# Designing a minibinder for S-adenosylmethionine decarboxylase proenzyme

How can one small protein cover exposed hydrophobic side chains while also satisfying the charges and backbone groups beside them? That is the problem posed by this site on S-adenosylmethionine decarboxylase proenzyme from the Parcubacteria group, where a helix lies next to a strand. All structures and binding outcomes here come from computation, not experiment.

Target sequence: MAAKKTRIYGLHLMIDGYDADKEKLADVSLIYKTLLEMPALINMQHVGFPHIIQFKEAEIAGLSGFIFIVESHISIHTYSNKGFISMDAYSCKTFDPDILIKHIKETFGVQTMETNTVVRGKRFPINFRDPADKHFDSETNKRGNR

Starting binder, 65 residues: DPEVDEIDKEHKEVYAAINEEDPRAYQIAFRILYLLAKGKNTTEADKKEMRKLLKELKEQVKASN

In silico complex, binder last:
Amino acid sequence: MAAKKTRIYGLHLMIDGYDADKEKLADVSLIYKTLLEMPALINMQHVGFPHIIQFKEAEIAGLSGFIFIVESHISIHTYSNKGFISMDAYSCKTFDPDILIKHIKETFGVQTMETNTVVRGKRFPINFRDPADKHFDSETNKRGNR
Amino acid sequence: DPEVDEIDKEHKEVYAAINEEDPRAYQIAFRILYLLAKGKNTTEADKKEMRKLLKELKEQVKASN
């Protein structure tokens, strides 16, 4: 057996925003456009188009949307009557979180933000004898290795 | 563009009335949202398509509510 090799798999940005612009948080067209445009801001390609649904139950009124990217996904959840937005960007390709943080803050008028950036899959397995893993080996310095 | 802005406003009102368990209504709504996202690249054909889709969406929401 060849010795096992591992690498980090990806980067996960989590944003929670407070006291945001309630009209913008309720704007389904704005949320759709934001989901469609954000992948390009971090040099990624969306796959398909945004999917957005609404919730009106149990004192919860909001919009939930996501878009696939080649490398994983981006999602947005808003609770407009609470002035609250929650956002995820997860990718196995490295990106600058500050680009998306600034964009969300400006687009939705977020006054106070909590942000977390987490490295995921720290022990993502690589097997030198598996031809599929050669792609990950040659890409190691370009993906998730910051 | 005032025409696109009016379509957007009307669509938001109808979107809010979509039944959560009506996938056909959401399918129509996503087509409208895509066309609205084109912004300044919106053509006259796109506007005509959005008006057609908006009529279809209104009928679908009414039928499922």

Each step makes swaps in the parent sequence, meaning the best design so far. Residues belong to the binder unless marked as the target's.

## Step 1: K12R and Y26F

What is the expected affinity change for the K12R, Y26F variant?

Prediction: A large decrease. In the parent sequence, K12 on the first helix forms a salt bridge with target D27, while Y26 on the second rests against target I53 and hydrogen-bonds to the backbone of target Q54. Arginine keeps the charge and phenylalanine the ring, yet the variant has no reliable placement, and neither swap can be singled out.

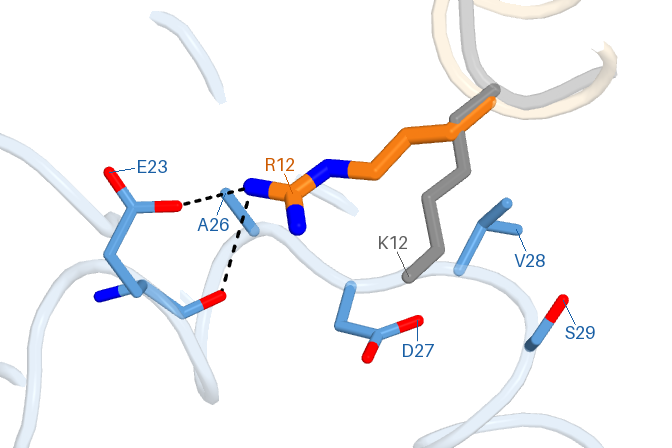
K12R near target D27, V28 and S29, with the old side chain gray, the new one orange and target residues blue. The close-ups each come from a single predicted structure, whose polar contacts are dashed; some don't hold up in repeat predictions, and the text doesn't count them.

## Step 2: K12R and Y26D

Is K12R with Y26D predicted to improve on the parent sequence?

Prediction: No, it falls far behind. Aspartate replaces the ring lying on target I53 with a short, charged group, plausibly a poor neighbor for isoleucine. The binding mode is uncertain, and K12R could also be responsible.

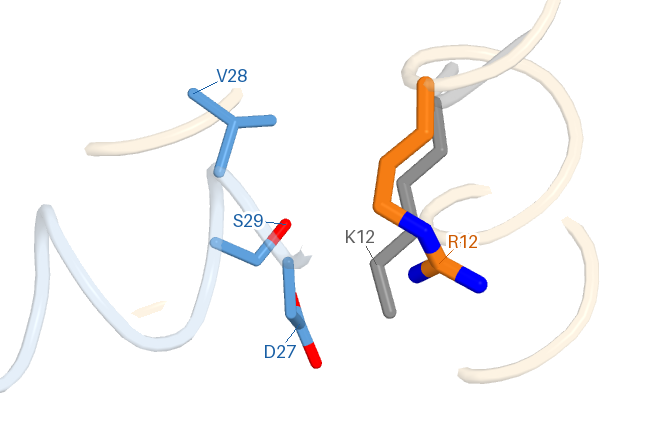
K12R, overlaid on the parent's pose, beside target D27, V28 and S29.

## Step 3: K12T and Y26M

Is K12T with Y26M a gain or a loss for binding?

Prediction: Seemingly a large loss. Threonine has no charge to pair with target D27, and methionine has no hydroxyl to offer the backbone of target Q54. Either change might explain why no convincing complex emerges.

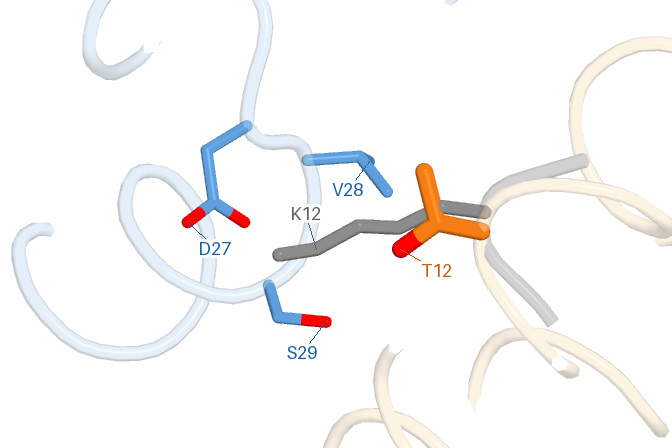
K12T beside target D27, V28 and S29.

## Step 4: K12T and A16R

What's the likely effect of K12T with A16R?

Prediction: Likely a large loss in binding. The variant cannot be placed reliably, even with Y26 intact. A16 bonds to target K56 through its backbone, which arginine could also do, but the swap brings positive charge toward that lysine while K12T removes the charge facing target D27.

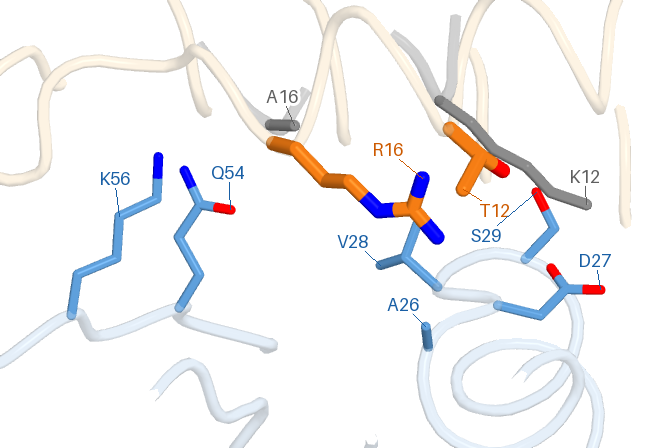
K12T and A16R with target D27, S29, Q54 and K56.

## Step 5: F30Q and L33M

Do F30Q and L33M leave the design binding better or worse than the parent sequence?

Prediction: Worse. On the second helix, F30 lies against target H51 and I52. Q30 still touches target H51 and adds a hydrogen bond to it, but loses the isoleucine. M33 keeps leucine's contacts with target V28 and Y32 and gives up target S29. The new bond apparently does not repay the lost packing.

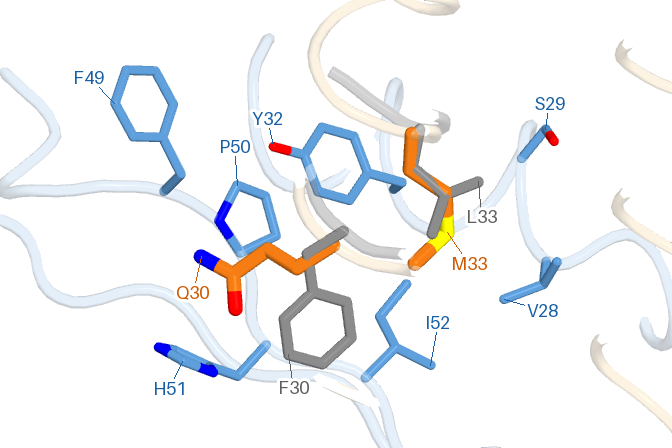
F30Q and L33M among target V28, S29, Y32, H51 and I52.

## Step 6: D8N and A37V

Which better describes the D8N, A37V variant: a stronger binder than the parent sequence, or a weaker one?

Prediction: A weaker one. On the first helix, N8 keeps the hydrogen bond to target S29 and removes a negative charge near target D27. On the second, V37 keeps alanine's contact with target Y32 and also reaches target K33. Both look helpful, so the contacts do not explain the result.

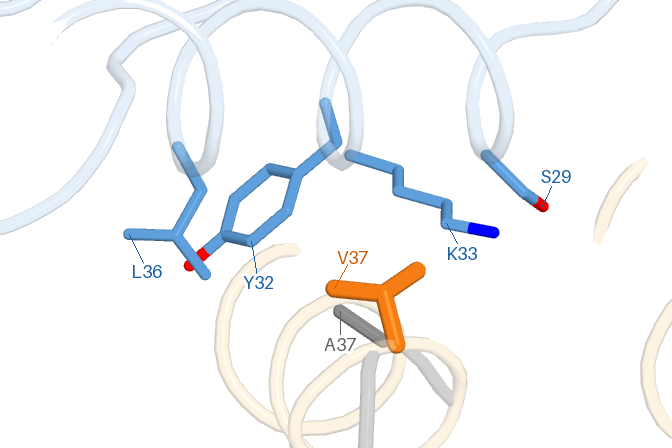
A37V beside target S29, Y32, K33 and L36.

## Step 7: F30I and Y34A

How is affinity expected to change with F30I and Y34A?

Prediction: It decreases. In the parent sequence, F30 covers target H51 and I52, and Y34, a helical turn away, covers target Y32 and F49. Removing both rings probably leaves this surface less buried, though the variant's position is too uncertain to tell.

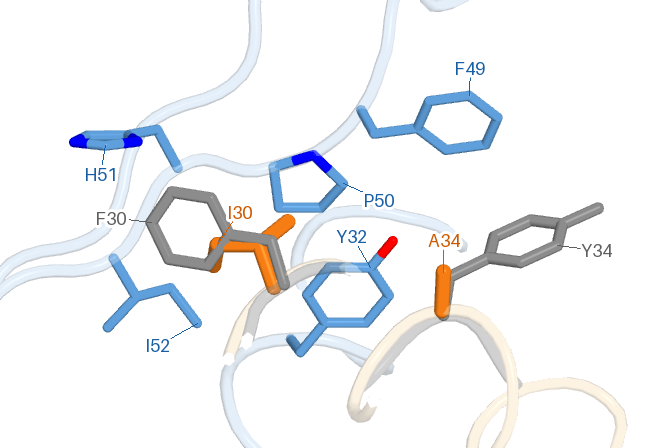
F30I and Y34A facing target Y32, F49, H51 and I52.

## Step 8: K12W and L36I

Are K12W and L36I predicted to be an improvement on the parent sequence?

Prediction: No, a long way backward. No dependable bound arrangement is found. L36, on the second helix, only grazes target S29, so suspicion falls more on trading the K12 salt bridge for a bulky neutral ring, although the swaps are not tested apart.

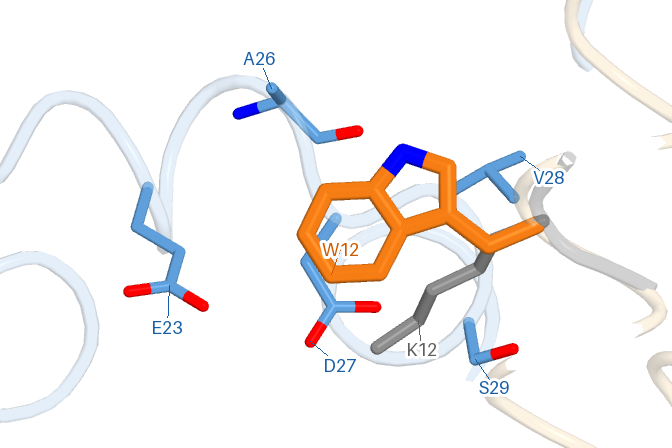
K12W near target E23, A26, D27 and S29.

## Step 9: K12H and E20W

Does binding gain or lose from K12H with E20W?

Prediction: It seemingly loses heavily. E20, in the loop between the helices, hydrogen-bonds to the backbone of target K56 and sits near target E57. Tryptophan removes that like-charge pairing but cannot accept hydrogen bonds as glutamate does, and a mostly neutral histidine is a doubtful partner for target D27. The new contacts remain unresolved.

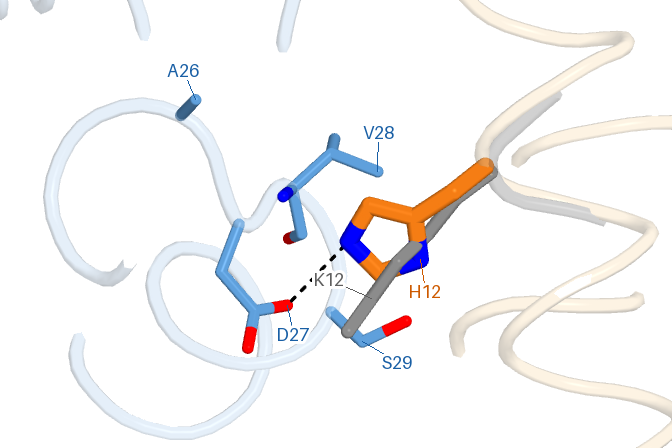
K12H beside target A26, D27, V28 and S29.

## Step 10: E20L and L33Y

What are E20L and L33Y likely to do?

Prediction: Likely weaken binding greatly. Leucine's side chain cannot replace the bond from E20 to target K56, and tyrosine may be too large for the space L33 fills among target V28, S29 and Y32. Without a trustworthy model of the complex, both reasons are inferences.

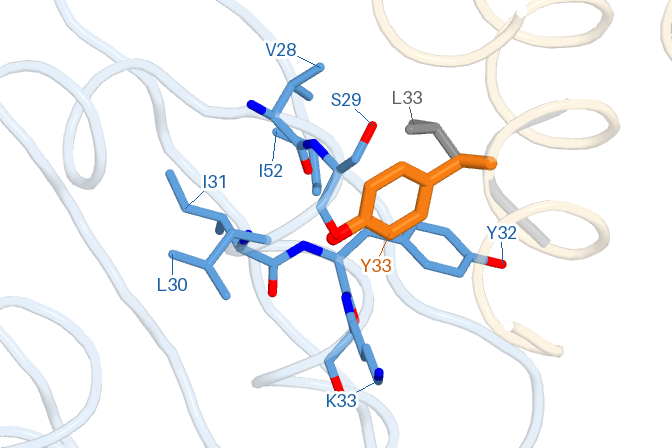
L33Y, overlaid on the parent's pose, among target V28, S29, Y32 and I52.

## Step 11: K12Q and L33S

With K12Q and L33S, is binding better or worse than for the parent sequence?

Prediction: Far worse. Glutamine has much of lysine's reach but no charge for target D27, and serine offers little nonpolar surface to target V28 and Y32. Both helices may lose their hold, which would fit the lack of a clear docking position.

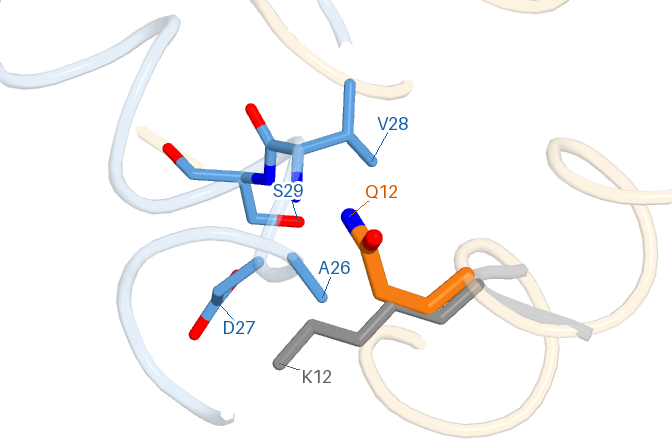
K12Q, overlaid on the parent's pose, near target D27, V28 and S29.

## Step 12: Y26R and G39E

Is the Y26R, G39E variant a stronger or a weaker binder than the parent sequence?

Prediction: A stronger binder. R26 trades tyrosine's contacts with target I53 and Q54 for hydrogen bonds to target H51 and the backbone of target I52. In the loop after the second helix, where G39 has no steady contact, E39 leans on target K33 and forms a salt bridge with it.

Elsewhere, E20 gains a hydrogen bond to target Q54, Y15 loses its bond to the backbone of target I52, and A37 leaves target Y32. The new polar pairings plausibly outweigh the losses, but neither swap earns the credit alone. Both are carried into the new parent sequence.

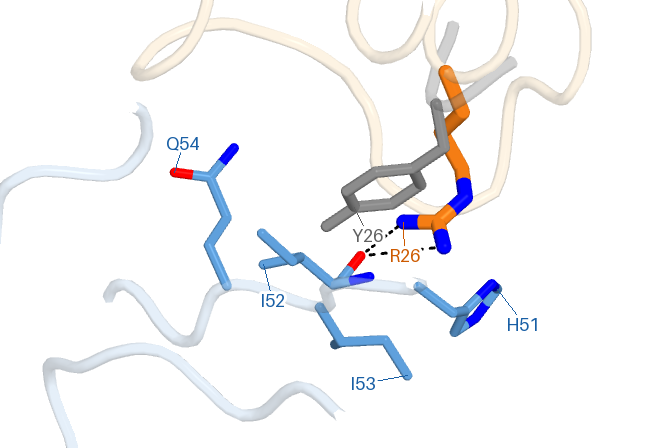
Y26R along target H51, I52, I53 and Q54.

## Step 13: H11F and T42A

What affinity change is expected from H11F with T42A?

Prediction: An increase. H11, on the first helix, makes no lasting contact, and F11 only brushes target V28 and S29. Loop position 42 has no steady contact before or after. A little extra nonpolar cover may help, but the contacts hardly explain the gain. Both swaps join the parent sequence.

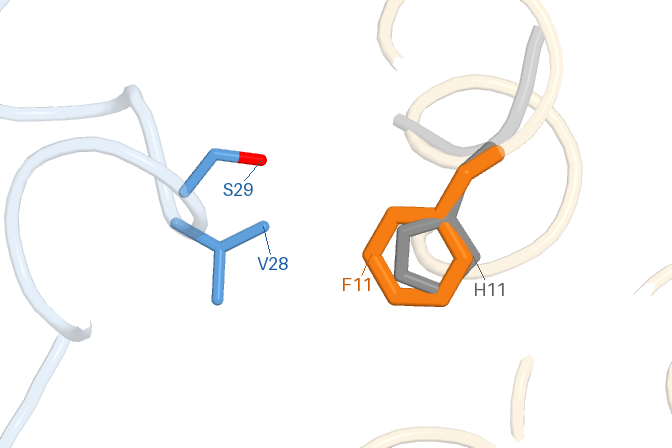
H11F beside target V28 and S29.

## Step 14: D8G and A37F

Is the D8G, A37F variant predicted to improve on this parent sequence?

Prediction: No, it is a major setback. Glycine removes the side chain that bonds to target S29 and may loosen the first helix. A37 now sits against target K33, where phenylalanine may not fit. The variant has no well-defined placement to confirm either idea.

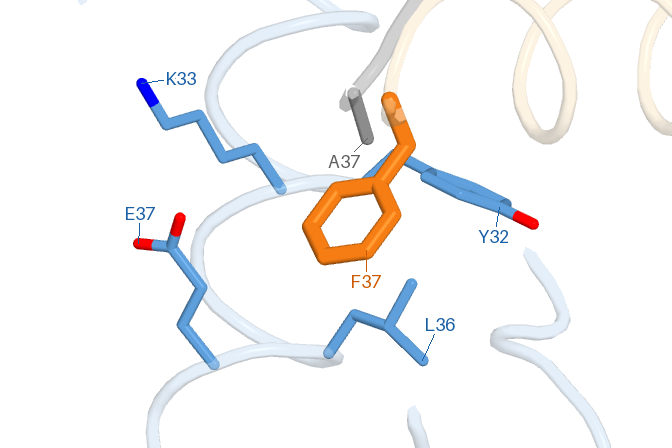
A37F near target Y32, K33, L36 and E37.

## Step 15: F30Y and L33Y

Do F30Y and L33Y amount to a gain or a loss for binding?

Prediction: Seemingly a large loss. Y30 adds a hydroxyl where phenylalanine meets target H51 and I52, and Y33 adds bulk where leucine meets target V28, S29 and Y32. As in step 10, no credible complex results, which suggests crowding by L33Y without isolating it.

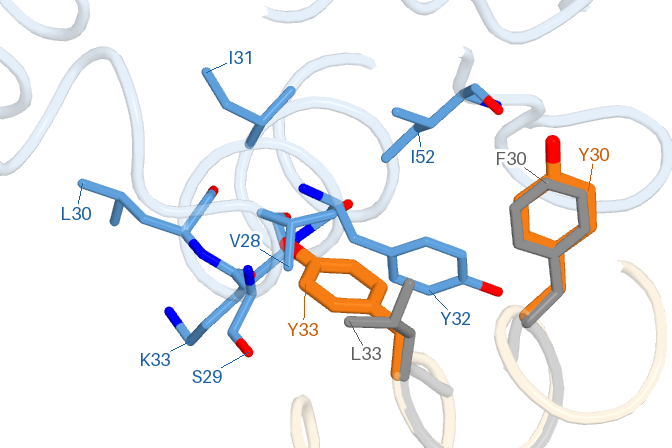
L33Y and F30Y, overlaid on the parent's pose, with target V28, S29, Y32 and I52.

## Step 16: A16Q and E20D

What's the likely effect of A16Q with E20D?

Prediction: Likely a loss in binding. Q16 keeps alanine's backbone bond to target K56. E20 now lies against target I53 and Q54 and hydrogen-bonds to the latter. The shorter D20 packs only against target I53 and bonds to the backbone of target Q54. Lost reach may be the cost, though Q16 could contribute.

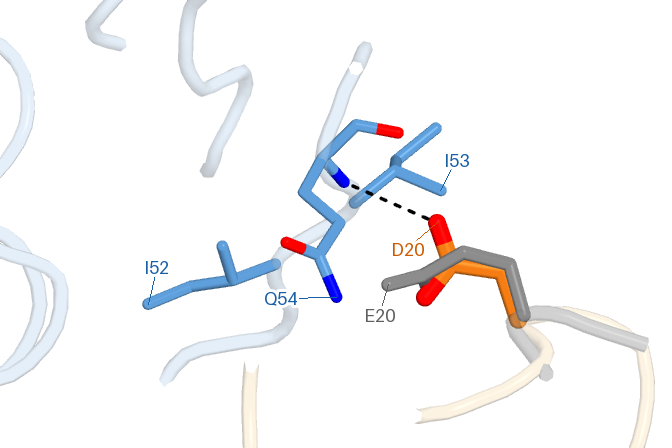
E20D beside target I52, I53 and Q54.

## What this target wants from a binder

The best design comes from step 13 and carries H11F, Y26R, G39E and T42A. It is predicted to bind far better than the start, with a confidently modelled interface.

Final binder: DPEVDEIDKEFKEVYAAINEEDPRARQIAFRILYLLAKEKNATEADKKEMRKLLKELKEQVKASN

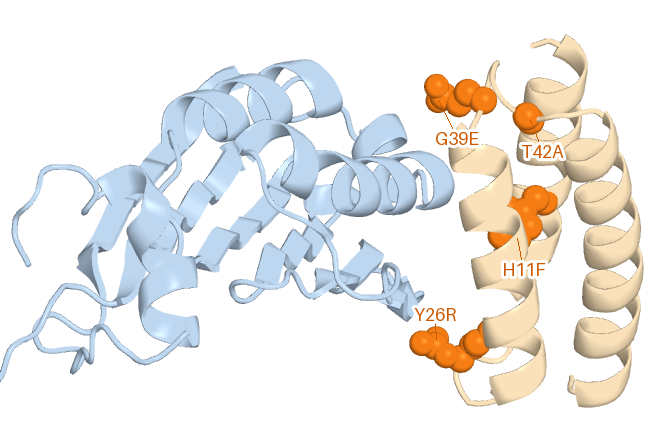
The whole final complex, with the target pale blue, the binder pale orange and the side chains changed by H11F, Y26R, G39E and T42A as orange spheres.

The predictions favor a hydrophobic center: phenylalanine at 30 against target H51 and I52, leucine at 33 against target V28, S29 and Y32, and tyrosine at 34 against target Y32, L36 and F49. Y15, never swapped, covers target V28 and Q54.

Around that center they favor matched polar groups: lysine at 12 for target D27, aspartate at 8 for target S29, glutamate at 20 for target Q54, and arginine at 26 for target H51 and the backbone of target I52. The backbone at 15, 16 and 18 bonds to target Q54 or K56. A small A37 and E39 meet target K33, although the E39 salt bridge is absent from the final model.

They disfavor replacing K12, even with arginine, stripping the rings from 30 and 34, adding bulk at 33 or 37, and shortening E20. Every swap comes paired with another, so each of these preferences is an inference from combined changes.